Q: The target is a membrane protein from Alphaproteobacteria, possibly just one domain of it: MPSSKAAKPTAIQYNWLRRGLTQPGGKLPLFDTNGRQVPAKTVQACIKHGWAEPWFANPLKPDWLVCKLTARGRKMAKDGAE

The starting design is an antibody Fv: VH: QVQLQQSRAELARPGASVKMSCKASGYLFDDTTFQWVKQRPGQALEWIGYILYSDGYIKNNQKFKDKATLTADKSSSTAYMQLSSLTSDDSAVYYCARDDDDDEYWGQGTTLTVSS VL: DIVLTQSPAILSVTPGDSVSLSCRASQSVYKYLHWYQQRSHESPRLLITYASTLESGIPSRFSGNGSGTDFTLNINSVETEDFGMYFCQQVLWYPTTFGGGTKLEIK

The two are predicted to dock like this:
């Protein structure tokens, strides 16, 4: 699923980012809607684009990173909803 | 095929500014980033920052925020880094690298020597 | 800033030996750690991403493991072209940072 679009998230990235729009603090989910862990590459790409940033470790699973939306990520996720 | 060509070695005096270039050939995706890295002899690589090719979004290492200015010119597929207020600590090899999706390509490096 | 401590600083080996290089992070970087090779007078070359994913074109004698704060790069049966510097990089916390490197040298 290559992204060749100008400064826009891939479908996988967008689906992840938009799930933070209604969450307190912009919290992003650890798992996709199929119950699979969001891939590290997806997380890293969104961090690199400035759409997401790391936030805290899951207290019960310290190897599970929780991220949150940035202001830039919120704008991107809202614009992509159209 | 993508290749990166960095500008020639620079010799500069303290207090001056230099502007280095990193020209990409081949296809550039809009999600391409250009990163800059400093390497002094016998020392770890230092990340300076990156610029997103498509819209010019920049993330800088705070250590270099007032030292390095990153720009890109989409018409020539070239990224630039300007270093200002040079001191001997700025003497190093500077690498640019581009990253699009699964691929990462590095330029050959530009050596900067700052001396009186 | 996240400090990455690599050990040993210098590793002297004979071609055919198998080696392990260590990278330890000052706080968890989860699996967001990459490994690079840099031969003398060359640019860095990406070997391993996300702790354990072998990059395209990299020989299978290279492998990586670990997560959190402790990471290992393994080279099974070192070849003469493998001598040079090896760096780890964490790509989770900004600014991203590199380790000080391990020099792999002959004998």
């Amino acid at each position: 699923m290559p992204s060749s679009k100008a400064a826009k998230p891939t479908a996988i990235q967008y689906n992840w980012l938009r799930r933070g729009l209604t969450q307190p603090g912009g919290k992003l989910p650890l798992f996709d809607t199929n119950g699979r862990q969001v891939p590290a590459k997806t997380v890293q790409a969104c961090i690199k684009h400035g759409w997401a940033e790391p936030w805290f470790a899951n207290p019960l699973k310290p190897d599970w990173l929780v991220c949150k939306l940035t202001a830039r990520g919120r704008k991107m996720a809202k614009d992509g909803a159209e | 095929q993508v290749q990166l060509q960095q500008s020639r070695a620079e010799l500069a005096r303290p207090g001056a500014s230099v502007k280095m270039s990193c020209k990409a050939s081949g296809y550039l995706f809009d999600d391409t980033t250009f990163q800059w890295v400093k390497q002094r002899p016998g020392q770890a690589l230092e990340w300076i920052g990156y610029i997103l090719y498509s819209d010019g979004y920049i993330k800088n290492n705070q250590k270099f925020k007032d030292k390095a200015t990153l720009t890109a010119d989409k018409s020539s597929s070239t990224a630039y880094m300007q270093l200002s207020s040079l001191t001997s600590d700025d003497s190093a090899v500077y690498y640019c690298a581009r990253d699009d999706d699964d691929d990462e390509y590095w330029g050959q490096g530009t050596t900067l020597t700052v001396s009186s | 800033d996240i400090v990455l401590t690599q050990s040993p600083a210098i590793l002297s080996v004979t071609p055919g030996d198998s080696v392990s290089l260590s990278c330890r992070a000052s706080q968890s970087v989860y699996k967001y750690l990459h490994w690079y090779q840099q031969r003398s007078h060359e640019s860095p070359r990406l070997l391993i991403t996300y702790a354990s994913t072998l990059e395209s074109g990299i020989p299978s004698r290279f492998s990586g493991n670990g997560s959190g704060t402790d990471f290992t790069l393994n080279i099974n049966s070192v070849e003469t072209e493998d001598f040079g510097m090896y760096f780890c990089q964490q790509v989770l916390w900004y600014p991203t940072t590199f380790g000080g490197g391990t020099k792999l040298e002959i004998k």

How does it sit on the target?

A: Every structure and outcome here is a computed prediction, not a measurement. Numbering runs sequentially along each chain, and residues without a VH or VL label are the target's.

The Fv straddles the helix spanning Ala40 to His49. VL Tyr32 and VL Tyr50 cover its Ala40 end, while VL Tyr30 reaches Ala57 and Asp63 to Leu65. VH Asp102, Asp99 and Asp55 form salt bridges with target Lys41, Lys48 and Arg72, respectively. This design is the first incumbent, the best so far, which each trial modifies and is compared with.

Q: Is VH leucine 52 to valine, with VL threonine 96 to tyrosine, expected to increase affinity?

A: No, little change is expected. The pose shifts, and the shorter VH Val52 leaves His49 and only grazes Arg72. VL position 96 makes no lasting contact with either side chain. VH Asp31 gains a hydrogen bond to His49, but VH Thr33 and VH Tyr50 lose Lys48, so gains and losses may cancel. The incumbent stays.

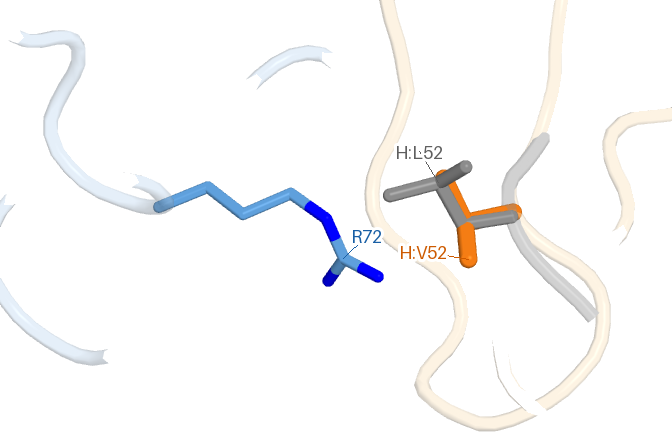
VH leucine 52 to valine near Arg72, with the old binder laid onto the new pose; close-ups show old side chains gray, new ones orange and target residues blue. The close-ups each come from a single predicted structure, whose polar contacts are dashed; a bond that most other predictions lack is treated as absent in the text.

Q: Characterise the predicted effect on binding of VH leucine 52 to valine plus VH tyrosine 57 to phenylalanine.

A: Neutral, so neither is kept. VH Val52 holds the leucine's contact with His49. Without the hydroxyl, VH Phe57 still rests against Arg72 but loses His49 and Gly50, while VH Asp55 gains a hydrogen bond to the Ala7 backbone. This edge seems tolerant of small trims.

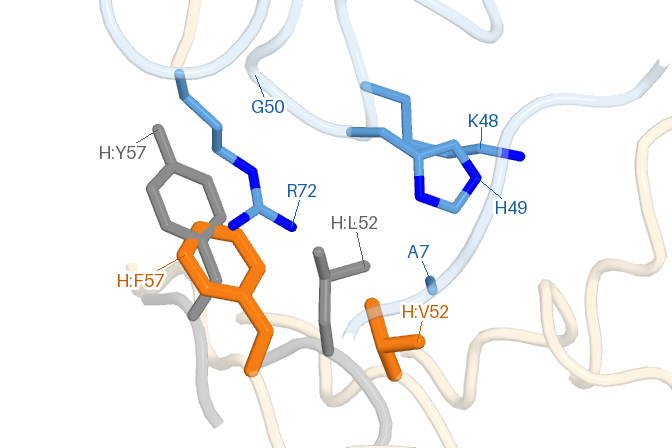
VH tyrosine 57 to phenylalanine and VH leucine 52 to valine, with Ala7, Lys48, His49, Gly50 and Arg72.

Q: Categorise VH tyrosine 50 to proline with VL tyrosine 32 to tryptophan: affinity-enhancing, affinity-reducing or affinity-neutral?

A: Strongly affinity-reducing in the prediction, with no dependable pose. VH Tyr50 hydrogen-bonds to the Lys48 backbone, which proline cannot reproduce. VL Tyr32 fits against Ala40, Val43, Gln44 and Leu65, where tryptophan may be too bulky. Either could be responsible.

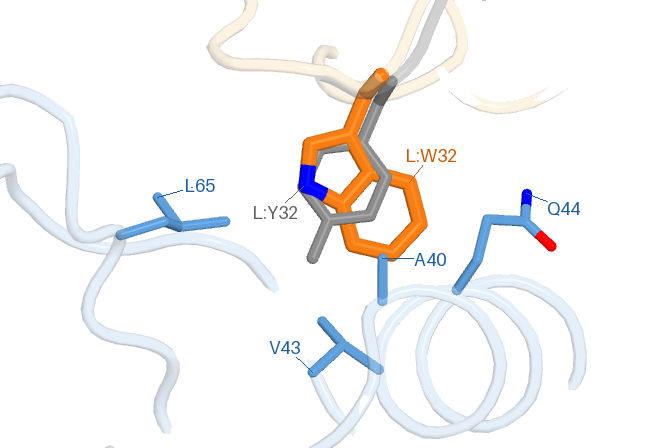
VL tyrosine 32 to tryptophan, laid onto the earlier pose, with Ala40, Val43, Gln44 and Leu65.

Q: Does VH phenylalanine 29 to lysine, with VL tyrosine 32 to glutamate, strengthen predicted binding?

A: No, it gets much weaker, and the Fv cannot be placed reliably. Glutamate brings a charge to the largely nonpolar patch under VL Tyr32. VH Phe29 has no regular target contact, but this residue usually anchors its loop, so lysine could do indirect harm.

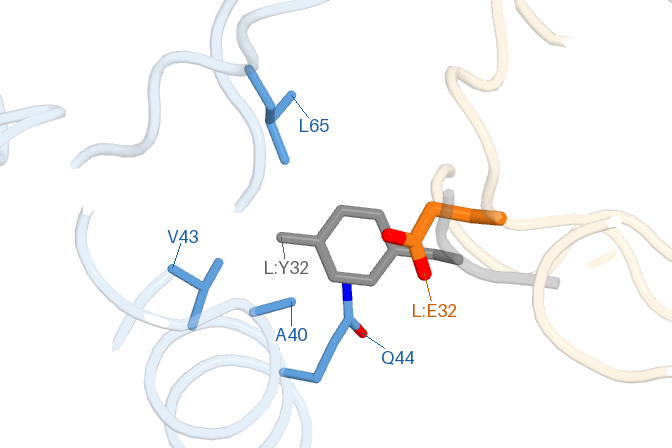
VL tyrosine 32 to glutamate, with Ala40, Val43, Gln44 and Leu65.

Q: Is the variant with VH aspartate 102 to glutamate and VL tryptophan 93 to tyrosine predicted to bind better, worse or the same?

A: Better, and it becomes the incumbent. VH Glu102 keeps the salt bridge to Lys41, and VL Tyr93 lies against Pro54 as the tryptophan did. The longer acid or smaller ring may fit more comfortably, but these unchanged partners do not explain the gain.

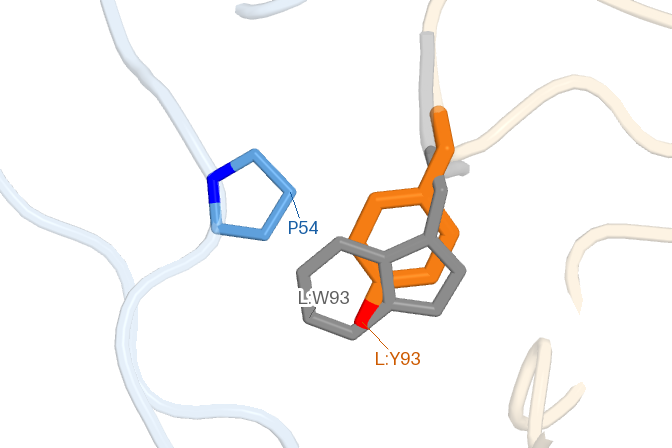
VL tryptophan 93 to tyrosine beside Pro54.

Q: Does VH leucine 52 to valine, with VL tyrosine 32 to isoleucine, make the modelled association less stable?

A: Yes, so the incumbent stands. VH position 52 moves from Ala7, its current neighbour, to His49. VL Ile32 keeps Gln44 but gives up Ala40 and Val43, and VL Val91 loses its backbone hydrogen bond to Gln44. New hydrogen bonds to Gln37 and Asp63 do not compensate. Since the valine appeared in neutral variants, losing the ring is the likelier cause.

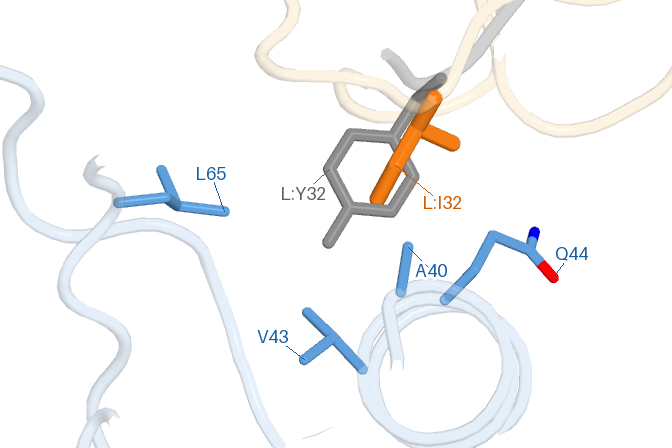
VL tyrosine 32 to isoleucine, with Ala40, Val43, Gln44 and Leu65.

Q: Are VH glutamate 102 to asparagine, VL tyrosine 32 to arginine and VL valine 91 to serine together expected to increase affinity?

A: No, a large decrease is expected, and no trustworthy pose emerges. Asparagine lacks the charge that pairs with Lys41, arginine replaces the ring over Ala40 and Val43, and serine offers Gln44 less packing surface. The blame cannot be divided among them.

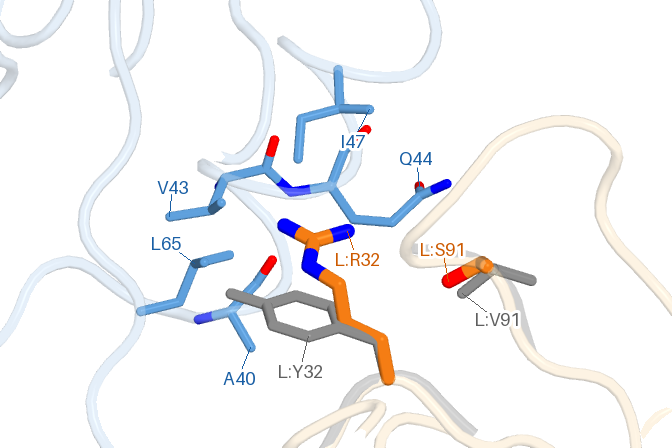
VL tyrosine 32 to arginine and VL valine 91 to serine, laid onto the earlier pose, with Ala40, Val43, Gln44, Ile47 and Leu65.

Q: Characterise the predicted effect of VH leucine 52 to isoleucine, VH tyrosine 57 to aspartate and VL tyrosine 94 to glycine.

A: Very unfavourable. VH Asp57 gains a salt bridge to Arg72 but loses the ring's packing there and at Gly50. VH Ile52 leaves Ala7, VH Ser54 loses its hydrogen bond to that residue's backbone, and VL Gly94 uncovers Ile47. An added charge pair apparently cannot repay these losses.

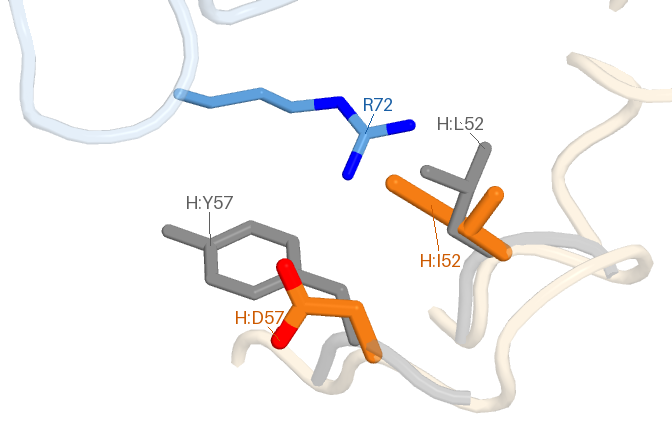
VH tyrosine 57 to aspartate and VH leucine 52 to isoleucine near Arg72, with the old binder laid onto the new pose.

Q: How would you categorise VH aspartate 30 to threonine with VL tyrosine 50 to lysine?

A: As sharply affinity-reducing, by prediction. VH position 30 is marginal before and after. VL Tyr50 covers Ala40, Lys41 and Gln44, whereas lysine only brushes Gln44, and the VL Val91 hydrogen bond disappears too. The lysine is the likelier culprit, removing a broad surface and adding positive charge near Lys41.

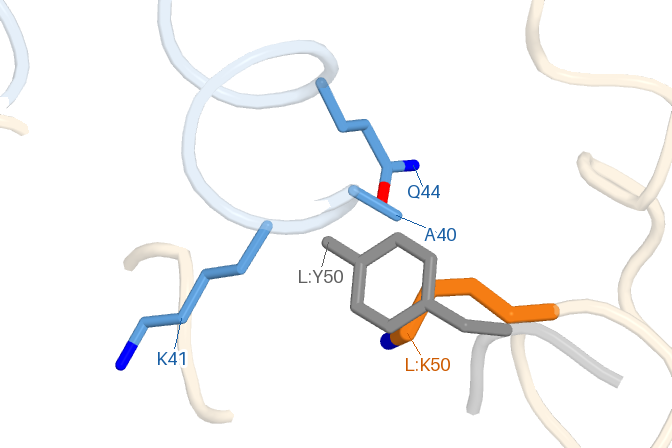
VL tyrosine 50 to lysine, with Ala40, Lys41 and Gln44.

Q: Does VH tyrosine 50 to valine, with VH aspartate 55 to tyrosine, strengthen predicted binding?

A: No, it weakens greatly, leaving the pose uncertain. Valine has no side-chain donor for the Lys48 backbone. VH Tyr55 cannot form the aspartate's salt bridge to Arg72 and may crowd Ala6.

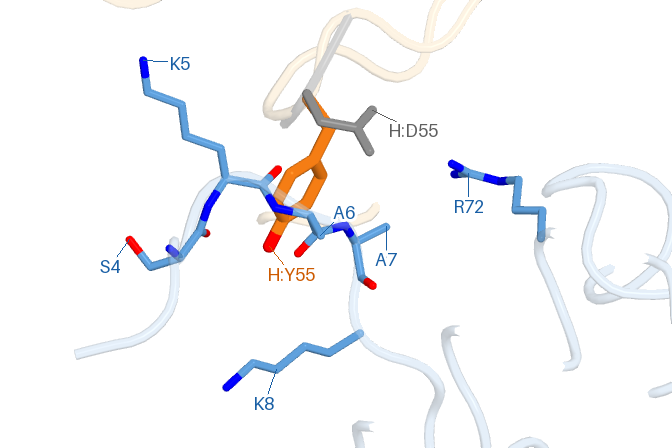
VH aspartate 55 to tyrosine, laid onto the earlier pose, with Ser4 to Lys8 and Arg72.

Q: With VH aspartate 31 to asparagine, VH tyrosine 50 to arginine and VL tyrosine 94 to tryptophan, is predicted binding better, worse or the same?

A: Better, and all three mutations enter the incumbent. VH Arg50 preserves the hydrogen bond to the Lys48 backbone, suggesting that a long donor matters more here than a ring. The larger VL Trp94 keeps Ile47 and also reaches Lys48. VH Asn31 stays peripheral, and VH Asp101 now meets Ala45. No single mutation can be credited.

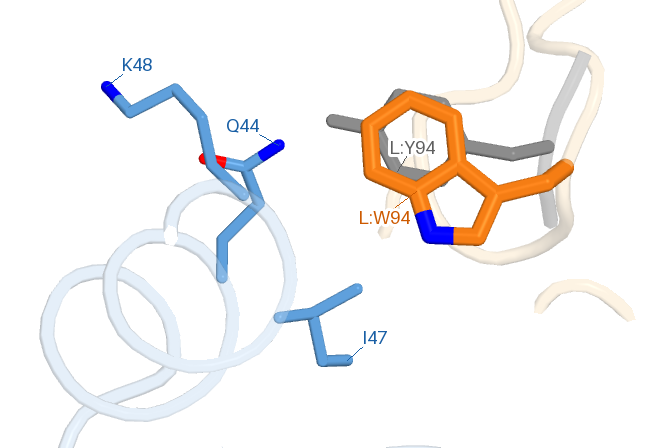
VL tyrosine 94 to tryptophan, with Gln44, Ile47 and Lys48.

Q: Do VH threonine 33 to isoleucine, VH tyrosine 57 to aspartate and VL tyrosine 93 to glycine make the modelled association less stable?

A: Yes, it becomes less stable. VH Ile33 adds His49 to its Lys48 contact, and VH Asp57 again pairs with Arg72. However, VL Gly93 abandons Pro54, neighbouring VL Leu92 loses Leu65, and VH Asp101 leaves Ala45. The lost packing plausibly outweighs the additions.

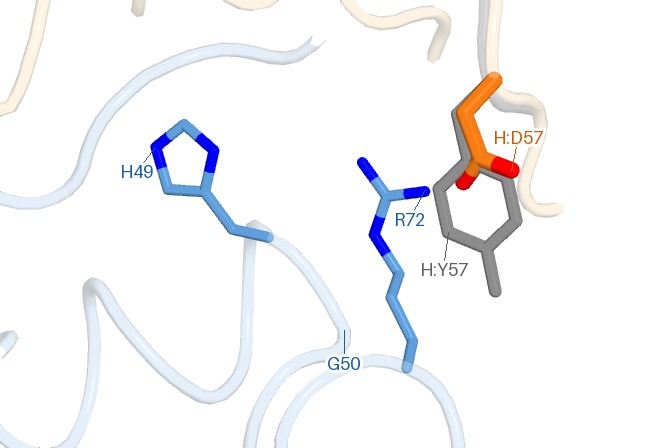
VH tyrosine 57 to aspartate, with His49, Gly50 and Arg72.

Q: Are VH aspartate 101 to isoleucine, VL tyrosine 30 to tryptophan and VL tyrosine 50 to leucine expected to increase affinity?

A: No, a steep drop is expected, with no credible placement. In the incumbent, VH Asp101 hydrogen-bonds to Gln13 and His49 and pairs with Lys48, none of which isoleucine's side chain can do. Tryptophan may also overfill the site by Trp64, and leucine removes the ring beside Lys41.

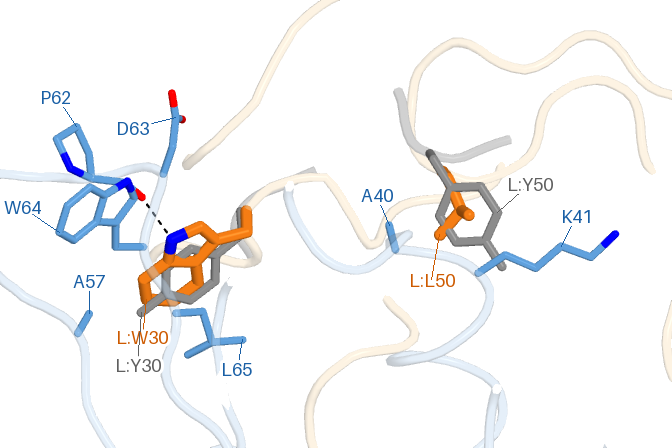
VL tyrosine 30 to tryptophan and VL tyrosine 50 to leucine, with Ala40, Lys41, Ala57 and Pro62 to Leu65.

Q: Characterise the predicted effect of VH tyrosine 57 to arginine with VL threonine 96 to tyrosine.

A: Favourable, giving a new incumbent. VH Arg57 stays against Arg72, despite their like charges, and adds a hydrogen bond to the His49 backbone. VL Tyr96 hydrogen-bonds to Gln44, which threonine did not reach. These bonds seem to outweigh losing the VH Asp55 salt bridge and some packing, including VL Trp94 against Ile47. The same tyrosine found no partner in the first trial, so its role probably depends on context.

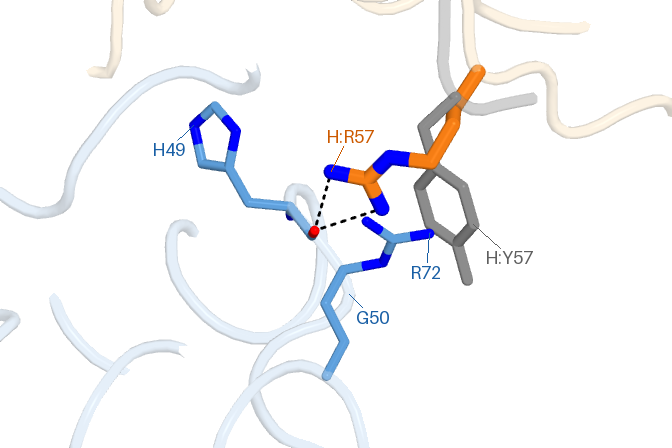
VH tyrosine 57 to arginine, with His49, Gly50 and Arg72.

Q: How would you categorise VH aspartate 30 to tyrosine, VL tyrosine 32 to arginine and VL tyrosine 93 to leucine?

A: As heavily affinity-reducing in the model, which settles on no convincing pose. The mutations add bulk beside Ala7, take the ring off Pro54 and again put a charge over Ala40 and Val43. Earlier results cast suspicion on VL position 32, without isolating it.

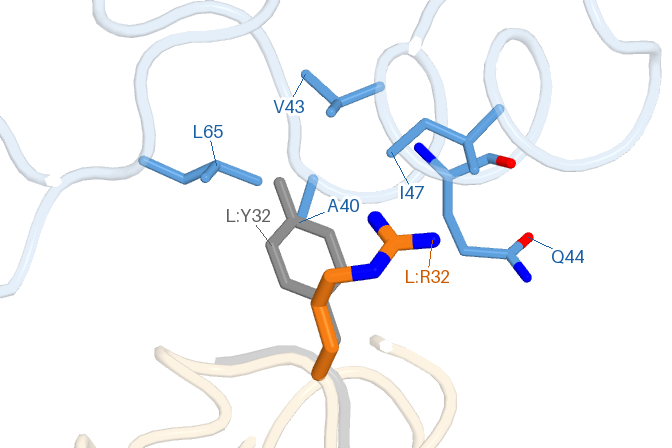
VL tyrosine 32 to arginine, laid onto the earlier pose, with Ala40, Val43, Gln44, Ile47 and Leu65.

Q: Do VH arginine 57 to tyrosine, VH aspartate 101 to glutamate and VL tyrosine 96 to aspartate strengthen predicted binding?

A: No, it gets far weaker. VH Tyr57 packs more widely and the VH Asp55 salt bridge returns, but the hydrogen bond to the His49 backbone goes. VH Glu101 keeps Gln13 and Ala45 yet loses His49 and Lys48, suggesting that the acid's length matters. VL Asp96 falls short of Gln44, and VH Arg50 loses its bond to the Lys48 backbone.

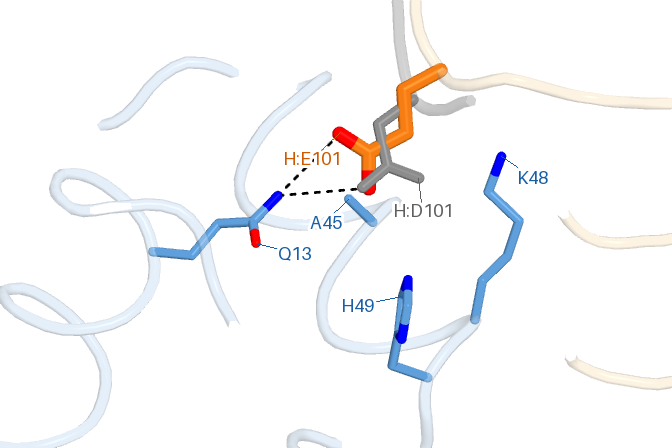
VH aspartate 101 to glutamate, with Gln13, Ala45, Lys48 and His49.

Q: Which design is best overall?

A: The incumbent carrying VH Asn31, Arg50, Arg57 and Glu102 with VL Tyr93, Trp94 and Tyr96. It is predicted to bind far better than the start, with a confidently modelled interface: VH: QVQLQQSRAELARPGASVKMSCKASGYLFDNTTFQWVKQRPGQALEWIGRILYSDGRIKNNQKFKDKATLTADKSSSTAYMQLSSLTSDDSAVYYCARDDDEDEYWGQGTTLTVSS VL: DIVLTQSPAILSVTPGDSVSLSCRASQSVYKYLHWYQQRSHESPRLLITYASTLESGIPSRFSGNGSGTDFTLNINSVETEDFGMYFCQQVLYWPYTFGGGTKLEIK

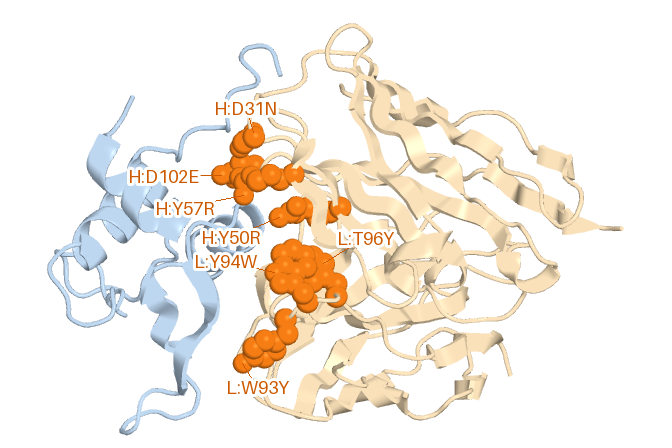
The whole final complex, with the target pale blue, the binder pale orange and side chains that differ from the start as orange spheres.

Q: What does this target want from a binder?

A: The predictions favour acids facing the helix's lysines: aspartates at VH 99 and 101 for Lys48, and glutamate at VH 102 for Lys41. They favour long hydrogen-bond donors, here arginines at VH 50 and 57, for the backbone of Lys48 and His49. On the VL side, they favour tyrosines at 32 and 50 over the Ala40 to Gln44 surface, at 30 by Trp64, at 93 on Pro54 and at 96 bonding to Gln44, plus tryptophan at 94 against Lys48.

They argue against replacing VL Tyr32, since every variant doing so fares worse, and against altering VH Asp101, putting lysine at VL 50, cutting VL 93 or 94 to glycine, or giving up packing for a salt bridge to Arg72. Because the mutations come in groups, these preferences are inferences from combinations.